# Designing a helical minibinder against a CHC2 zinc finger protein

A phenylalanine sits in the short loop between two cysteines of the target, a CHC2 zinc finger domain-containing protein from Eubacterium callanderi. It belongs to a site made of short strands and loops, where aromatic rings mix with polar and basic side chains. The binder is a helical miniprotein of 77 residues.

Target sequence: MTTKEKADLIKASLTMRELLGMYGLARNSRHNRIPCPIHDGKDRNFSFTDFGFKCFVCGAEGGLVHFVELYRGLSFEAALEEINGRFRLWEDYPELESVESSRNQHKKDS

Starting binder sequence: MTVKELAEELAELLNGREESPAEIKAITLAYLERNGASDSDSIKILWDAAQALYKAGHEANEDIEDVLNEIINEIAQ

Co-folded model of the target and the binder:
């Protein structure tokens, strides 16, 4: 899969709350507003929807993969792989390509 | 009116309201329709209105922000 296809699958498969949950963020918050983990703020200026986030203090904003880039200090490609390590959305085993046609794991509902 | 002006007006309309989530949603959707906001503009208006409500500081506004975020999710779906 291309990096674009991996990013599209992440967007189709996960919400921001689920993604934040892999880092222990937003677990006990019933609201879509937490202290910003990017600039380590005290006030709840980090707001998120199912599809993205925005901090109204430091200006950090973007989608699911970009959150991981900023929070972890990773390249785009490394962020994709960190997300897949937790959620197992695709398989990275080249020796399995010959049987890949029998695999139907690209579901949008999760 | 600009997106910024619409967001400020919407925040003033909603500020401190203790009505149910369904009533807040109905007021908000009617506001967006009345002003002819496109889906793209509605998302921007809702983001900025939620921030204005947060800054206004009423405790009830956190529940209103959740309603605005729900509408964004429905539009972006």
């Amino acid at each position: 899969m291309t990096t674009k296809e991996k990013a599209d699958l992440i967007k189709a498969s996960l919400t921001m709350r689920e993604l934040l949950g892999m880092y222990g963020l937003a677990r006990n918050s019933r609201h879509n507003r937490i202290p910003c983990p990017i600039h380590d703020g005290k006030d709840r200026n980090f707001s998120f929807t199912d599809f993205g986030f925005k901090c109204f203090v430091c200006g950090a904003e973007g989608g699911l993969v970009h959150f991981v880039e900023l929070y972890r200090g990773l390249s785009f490609e490394a962020a994709l792989e960190e997300i897949n390590g937790r959620f197992r959305l695709w398989e990275d085993y080249p020796e399995l390509e010959s049987v890949e046609s029998s695999r139907n794991q690209h579901k949008k509902d999760s | 009116m600009t997106v910024k002006e619409l967001a400020e007006e919407l925040a003033e309309l909603l500020n401190g309201r203790e009505e149910s989530p369904a009533e807040i949603k109905a007021i908000t959707l009617a506001y967006l329709e009345r002003n002819g906001a496109s889906d793209s503009d509605s998302i921007k208006i809702l983001w900025d209105a939620a921030q204005a409500l947060y800054k206004a500081g009423h405790e009830a506004n956190e529940d209103i922000e959740d309603v605005l975020n729900e509408i964004i999710n429905e539009i972006a779906q």

The phenylalanine is the target's F56, and the binder addresses the site with its third and fourth helices. All structures here are computed, as is every judgement of whether a change strengthens, weakens or maintains binding; nothing was measured. Each variant is built on and compared with the reference, the best design up to that point.

## 1. Q51W and Y54E

Both changes fall in binder helix 3. Q51 hydrogen-bonds to target R33 and lies against target F56, while Y54 rests on R33. The variant is a far poorer predicted binder, and the starting design remains the reference. No reliable complex emerges. Tryptophan may be too bulky for position 51, but the loss cannot be assigned to either change.

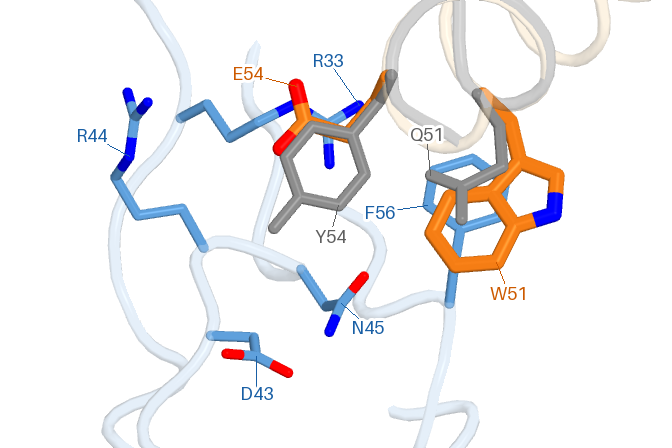
Q51W and Y54E are overlaid on the earlier pose near target R33 and F56, with old side chains gray, new ones orange and target residues blue. Only one of the repeated predictions is pictured each time, with dashes for its possible hydrogen bonds; the discussion ignores those that don't recur across predictions.

## 2. Q77Y

The binder's last residue, Q77, only grazes target F51. With tyrosine there, the design is predicted to bind worse and is set aside. The model cannot place it with confidence, so the contacts offer no explanation.

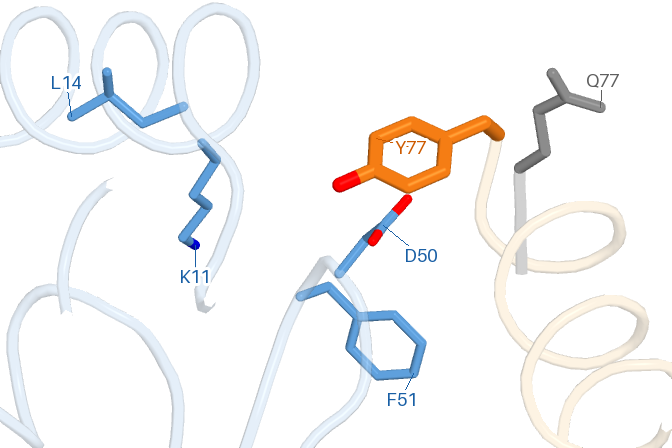
Q77Y is shown with target K11, L14, D50 and F51.

## 3. Q51S and Y54R

Binder Q51, which touches target R33 and F56, shrinks to serine, and binder Y54, which leans on R33, becomes arginine. The predicted effect is strongly negative, and the reference stands. The binding mode is uncertain. Serine may lack the reach of glutamine, and arginine could be repelled by target R33 and R44, but these possibilities are not separated.

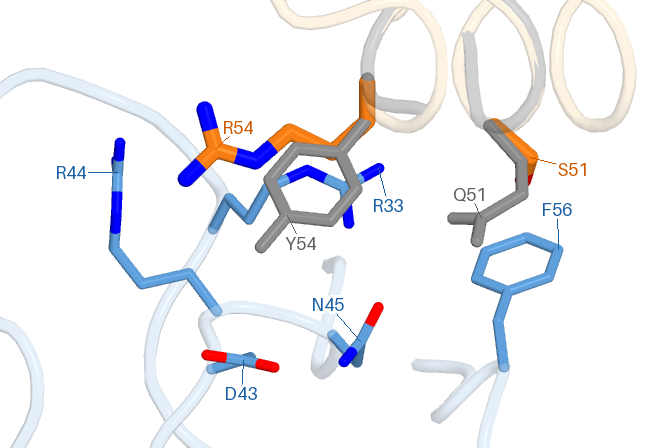
Q51S and Y54R are overlaid on the earlier pose beside target R33, R44 and F56.

## 4. D48P and E62D

Binder D48, in helix 3, brushes target K54 and F56. Binder E62, in helix 4, packs against and hydrogen-bonds to target H31 and forms a salt bridge with target R44. Together the changes are expected to hurt badly, and neither is kept. No dependable pose is found. Proline lacks the backbone hydrogen a helix needs and aspartate is shorter than glutamate, so either could be responsible.

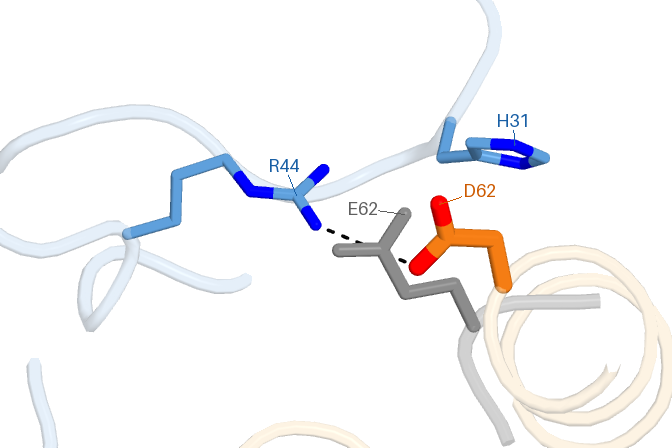
E62D is shown with target H31 and R44.

## 5. V67I and N69L

In binder helix 4, V67 has no persistent contact with the target, and N69 only skims target N32, S47, F48 and T49. The modelled interface improves greatly, and this variant becomes the reference.

L69 now packs against target T49, while I67 stays out of contact. Binder W47 also reaches target G52, and binder D48 forms a salt bridge with target K54. Leucine favors helices and suits the methyl group of threonine, making it a plausible source of the gain, although isoleucine may contribute through the binder's own packing.

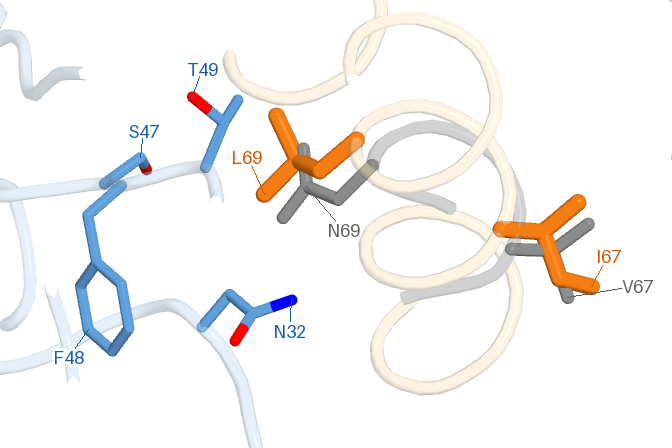
N69L and V67I are shown with target N32, S47, F48 and T49.

## 6. W47M

Binder W47, in helix 3, spreads across target S47, F48, T49, G52, F53, K54 and F56. Methionine in its place gives a much poorer predicted binder, so tryptophan stays. M47 touches only F56. A slender, flexible chain apparently cannot cover the strands as the broad indole ring does, even though both are hydrophobic.

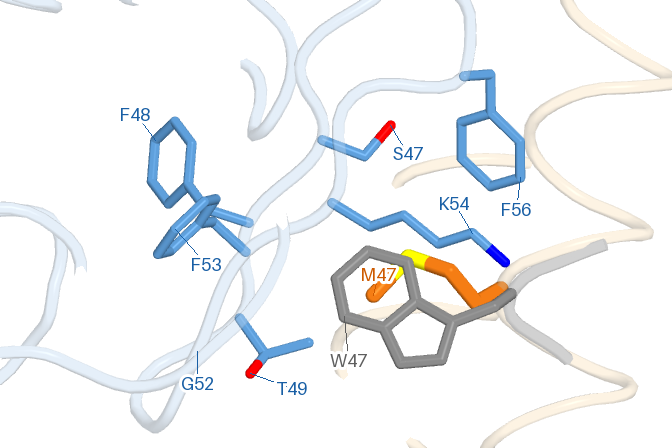
W47M is shown against target S47, F48, T49, G52, F53, K54 and F56.

## 7. I72S

Binder I72, in helix 4, lies against target T49. Changing it to serine is expected to hurt, and the reference is unchanged.

S72 makes no lasting contact, and helix 3 rearranges its interactions. Binder Q51 trades its hydrogen bond to target R33 for bonds to target K54 and the F56 backbone, binder A50 meets F56, and binder Y54 leaves target R33 and R44. The nonpolar contact with T49 may help hold the whole binder in register.

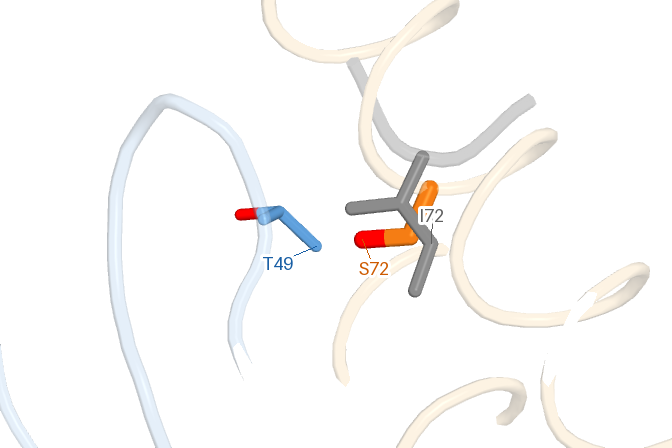
I72S is shown beside target T49.

## 8. I72N

The same isoleucine, resting on target T49, is changed to asparagine. The modelled interface deteriorates sharply, and I72 is retained. This variant has no trustworthy pose. Asparagine is closer to isoleucine in size than serine is, so the two results suggest that the position needs nonpolar character as well as volume.

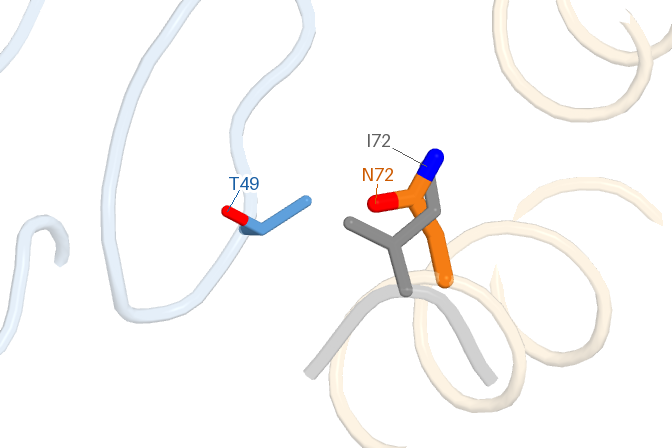
I72N is shown beside target T49.

## 9. Y54Q

In the reference, binder Y54 packs against target R33 and R44 and hydrogen-bonds to the R44 backbone. The glutamine variant is a better predicted binder and takes over as the reference.

Q54 lies against target R33 and F56 and hydrogen-bonds to target N45 and S47. Binder E62 gains packing and a salt bridge with R33 but loses its hydrogen bond to target H31. The salt bridge from binder D48 to target K54 and the hydrogen bond from binder Q51 to R33 also go. A flexible amide, able to donate and accept hydrogen bonds, probably fits this polar patch better than a rigid ring.

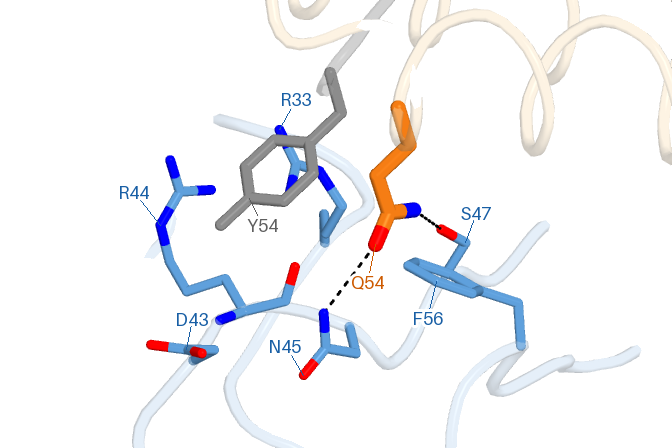
Y54Q is shown among target R33, R44, N45, S47 and F56.

## 10. D63K and A76D

In binder helix 4, D63 is in marginal contact with target H31, and A76 sits against target F51. The design is predicted to bind much worse and is dropped.

K63 has no stable partner, while D76 still meets F51. Binder Q54 loses its bond to target S47, and binder E62 disengages from target R33. A carboxylate may be unwelcome against the phenyl ring, or lysine near the basic loop; the pair does not distinguish them.

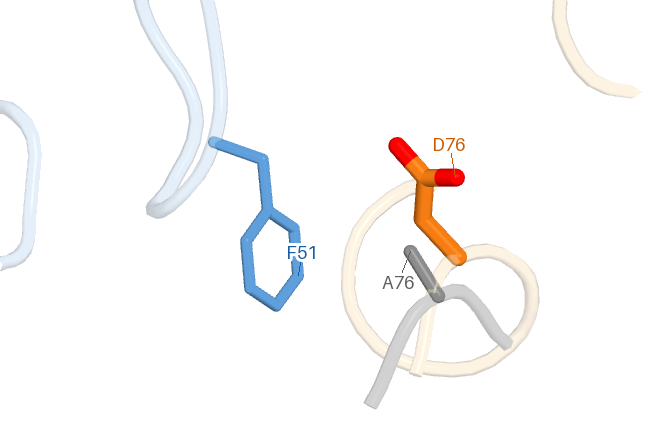
A76D is shown beside target F51.

## 11. E65D

Binder E65, in helix 4, forms a salt bridge with target R33. Shortening it to aspartate has a negative predicted effect, so glutamate is kept. The salt bridge survives, but binder Q54 loses its hydrogen bond to target N45. Charge alone seems insufficient: the longer chain may reach R33 without disturbing the neighboring bonds.

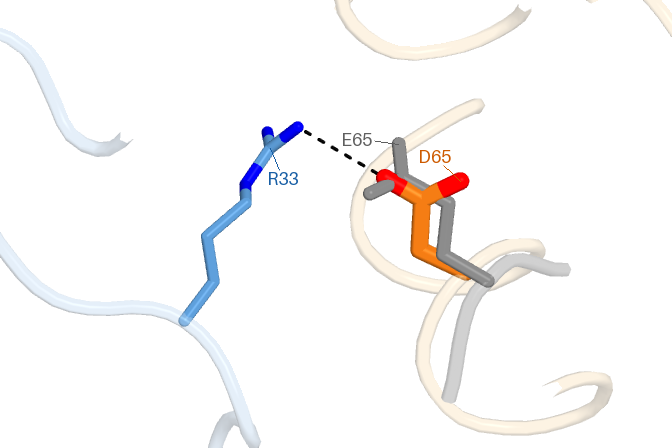
E65D is shown with target R33.

## 12. Y31F and Q51E

Binder Y31, in helix 2, has no regular contact with the target, and binder Q51 now only packs against target F56. This variant is predicted to bind better and becomes the reference.

F31 remains away from the interface, and E51 still lies on F56, so the contacts do not explain the gain. Added negative charge may suit the basic site, or phenylalanine may settle the binder's fold.

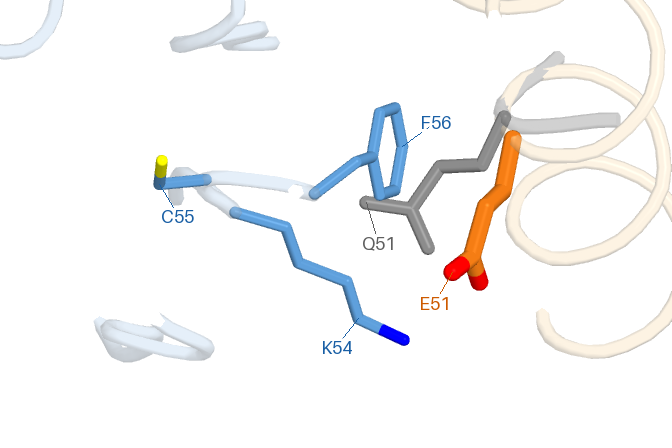
Q51E is shown with target K54, C55 and F56.

## 13. K55Y and N73H

Binder K55, in helix 3, lightly touches target F56. Binder N73, in helix 4, packs against target D50 and hydrogen-bonds to both its side chain and its backbone. The predicted effect is severely negative, and both changes are discarded. The complex cannot be modelled confidently. Histidine may fail to reproduce the asparagine's bonding geometry, though crowding by the tyrosine is also possible.

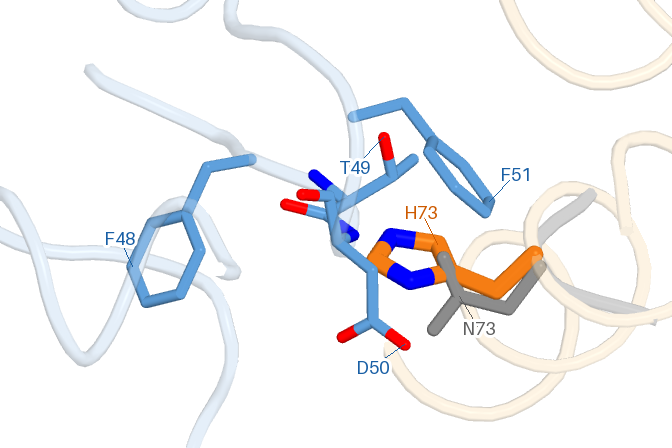
N73H is overlaid on the earlier pose beside target F48, T49, D50 and F51.

## 14. Q54E and A76R

Binder Q54 packs against target R33 and F56 and bonds to target N45 and S47, while binder A76 touches target F51. The modelled interface deteriorates, leaving the reference in place.

E54 forms a salt bridge with R33 and keeps N45 and F56, but no longer bonds to S47. R76 stays on F51. Binder E51 gains a salt bridge with target K54, and binder N73 gains packing on target T49. However, N73 loses its bond to the target D50 side chain, binder E65 its bond to S47, and binder E62 its packing on target H31. Whichever change is responsible, the new salt bridges apparently do not offset these losses.

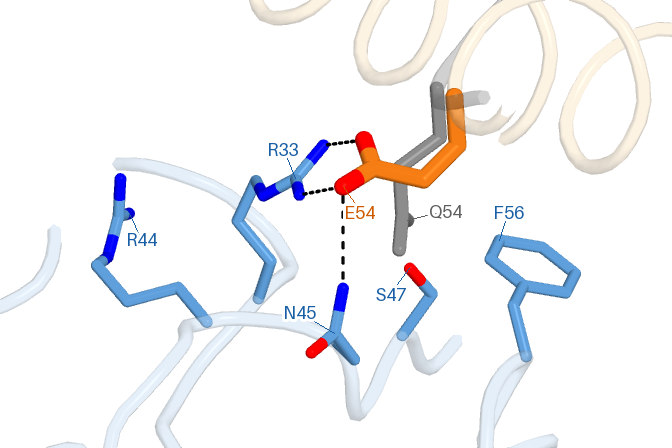
Q54E is shown among target R33, R44, N45, S47 and F56.

## 15. E51D and E70Y

Binder E51 rests on target F56, whereas binder E70, in helix 4, makes no consistent contact. The result is a far poorer predicted binder, which is not carried forward.

D51 still touches F56, and Y70 finds no partner. Binder N73 gains contact with target F51, but binder Q54 loses F56, and both Q54 and binder E65 lose their bonds to target S47. The shorter aspartate may shift helix 3, although an indirect effect of the tyrosine cannot be excluded.

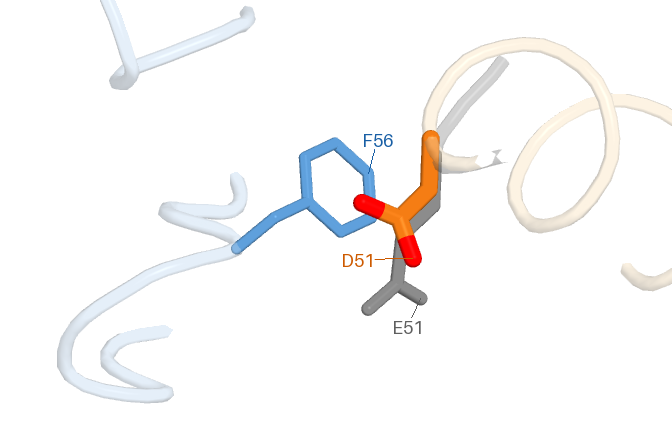
E51D is shown beside target F56.

## 16. W47M

Methionine is tried at position 47 of the current reference, where binder W47 covers target S47, F48, T49, F53, K54 and F56. The change is expected to hurt greatly and is rejected. Again only the F56 contact remains, suggesting that the intervening changes have not eased the dependence on the large ring.

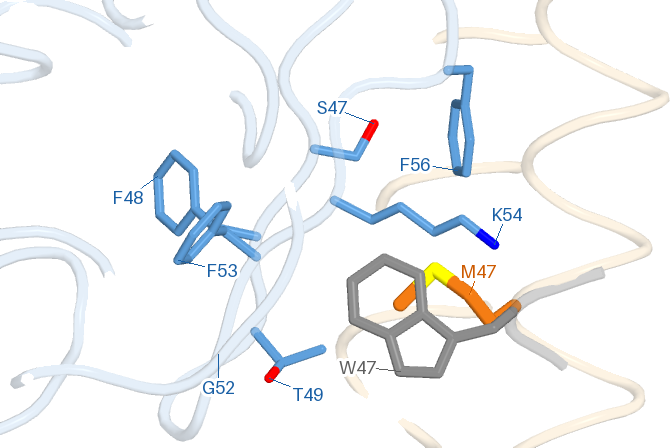
W47M is shown with target S47, F48, T49, G52, F53, K54 and F56.

## 17. D66N

Binder D66, in helix 4, packs against target H31 and hydrogen-bonds to it and to the backbone of target N32. Predicted binding is essentially unchanged with asparagine, and the reference keeps D66.

N66 retains the packing and the backbone bond, and bonds to the N32 side chain instead of H31. Binder D63 takes up a bond to H31, binder L69 meets N32 and binder N73 meets target T49, while binder E62 lets go of target R33. These exchanges seem to balance, suggesting that position 66 need not be charged.

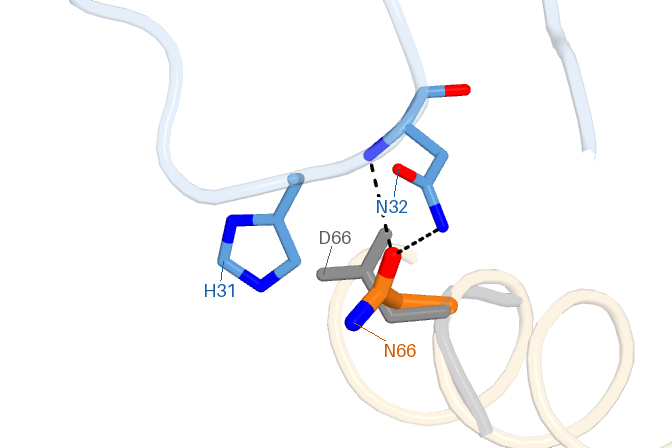
D66N is shown with target H31 and N32.

## What the target wants from a binder

The best design is variant 12, which carries Y31F, Q51E, Y54Q, V67I and N69L. It is predicted to bind far better than the starting design, and its interface is modelled with confidence.

Final binder sequence: MTVKELAEELAELLNGREESPAEIKAITLAFLERNGASDSDSIKILWDAAEALQKAGHEANEDIEDILLEIINEIAQ

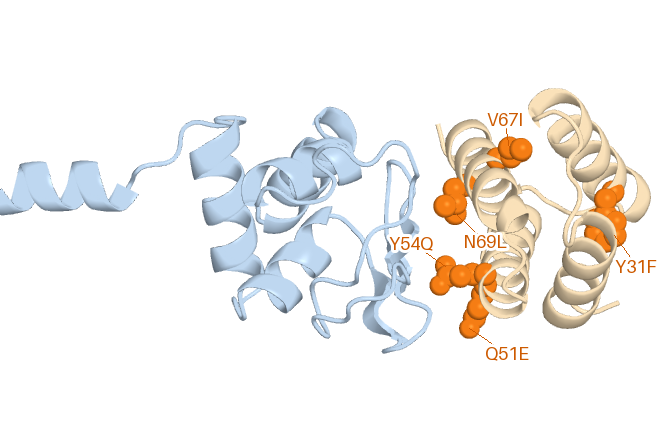
The final complex is shown with the target pale blue, the binder pale orange and side chains that differ from the start as orange spheres.

The predictions favor a nonpolar center. Binder W47 supplies a broad aromatic surface across the target's strands and F56, and binder L69 and I72 pack against target T49. Single changes support W47 and I72, whereas L69 arrived together with I67.

Around this center, they favor polar side chains of the right length. Binder Q54 bonds to target N45 and S47. Glutamates at binder positions 62 and 65 pair with target R33, with E62 also reaching R44, and binder E51 lies on F56. Aspartate or asparagine serves at binder position 66, beside target H31 and N32. The favored design also keeps binder N73 against target D50 and the small A76 against target F51, though these were only changed in pairs.

The predictions argue against methionine at binder position 47, small polar residues at 72, aspartate at 65 and tyrosine at 77. With less certainty, they also disfavor proline in helix 3, charge at 76, and much larger or shorter side chains at 51.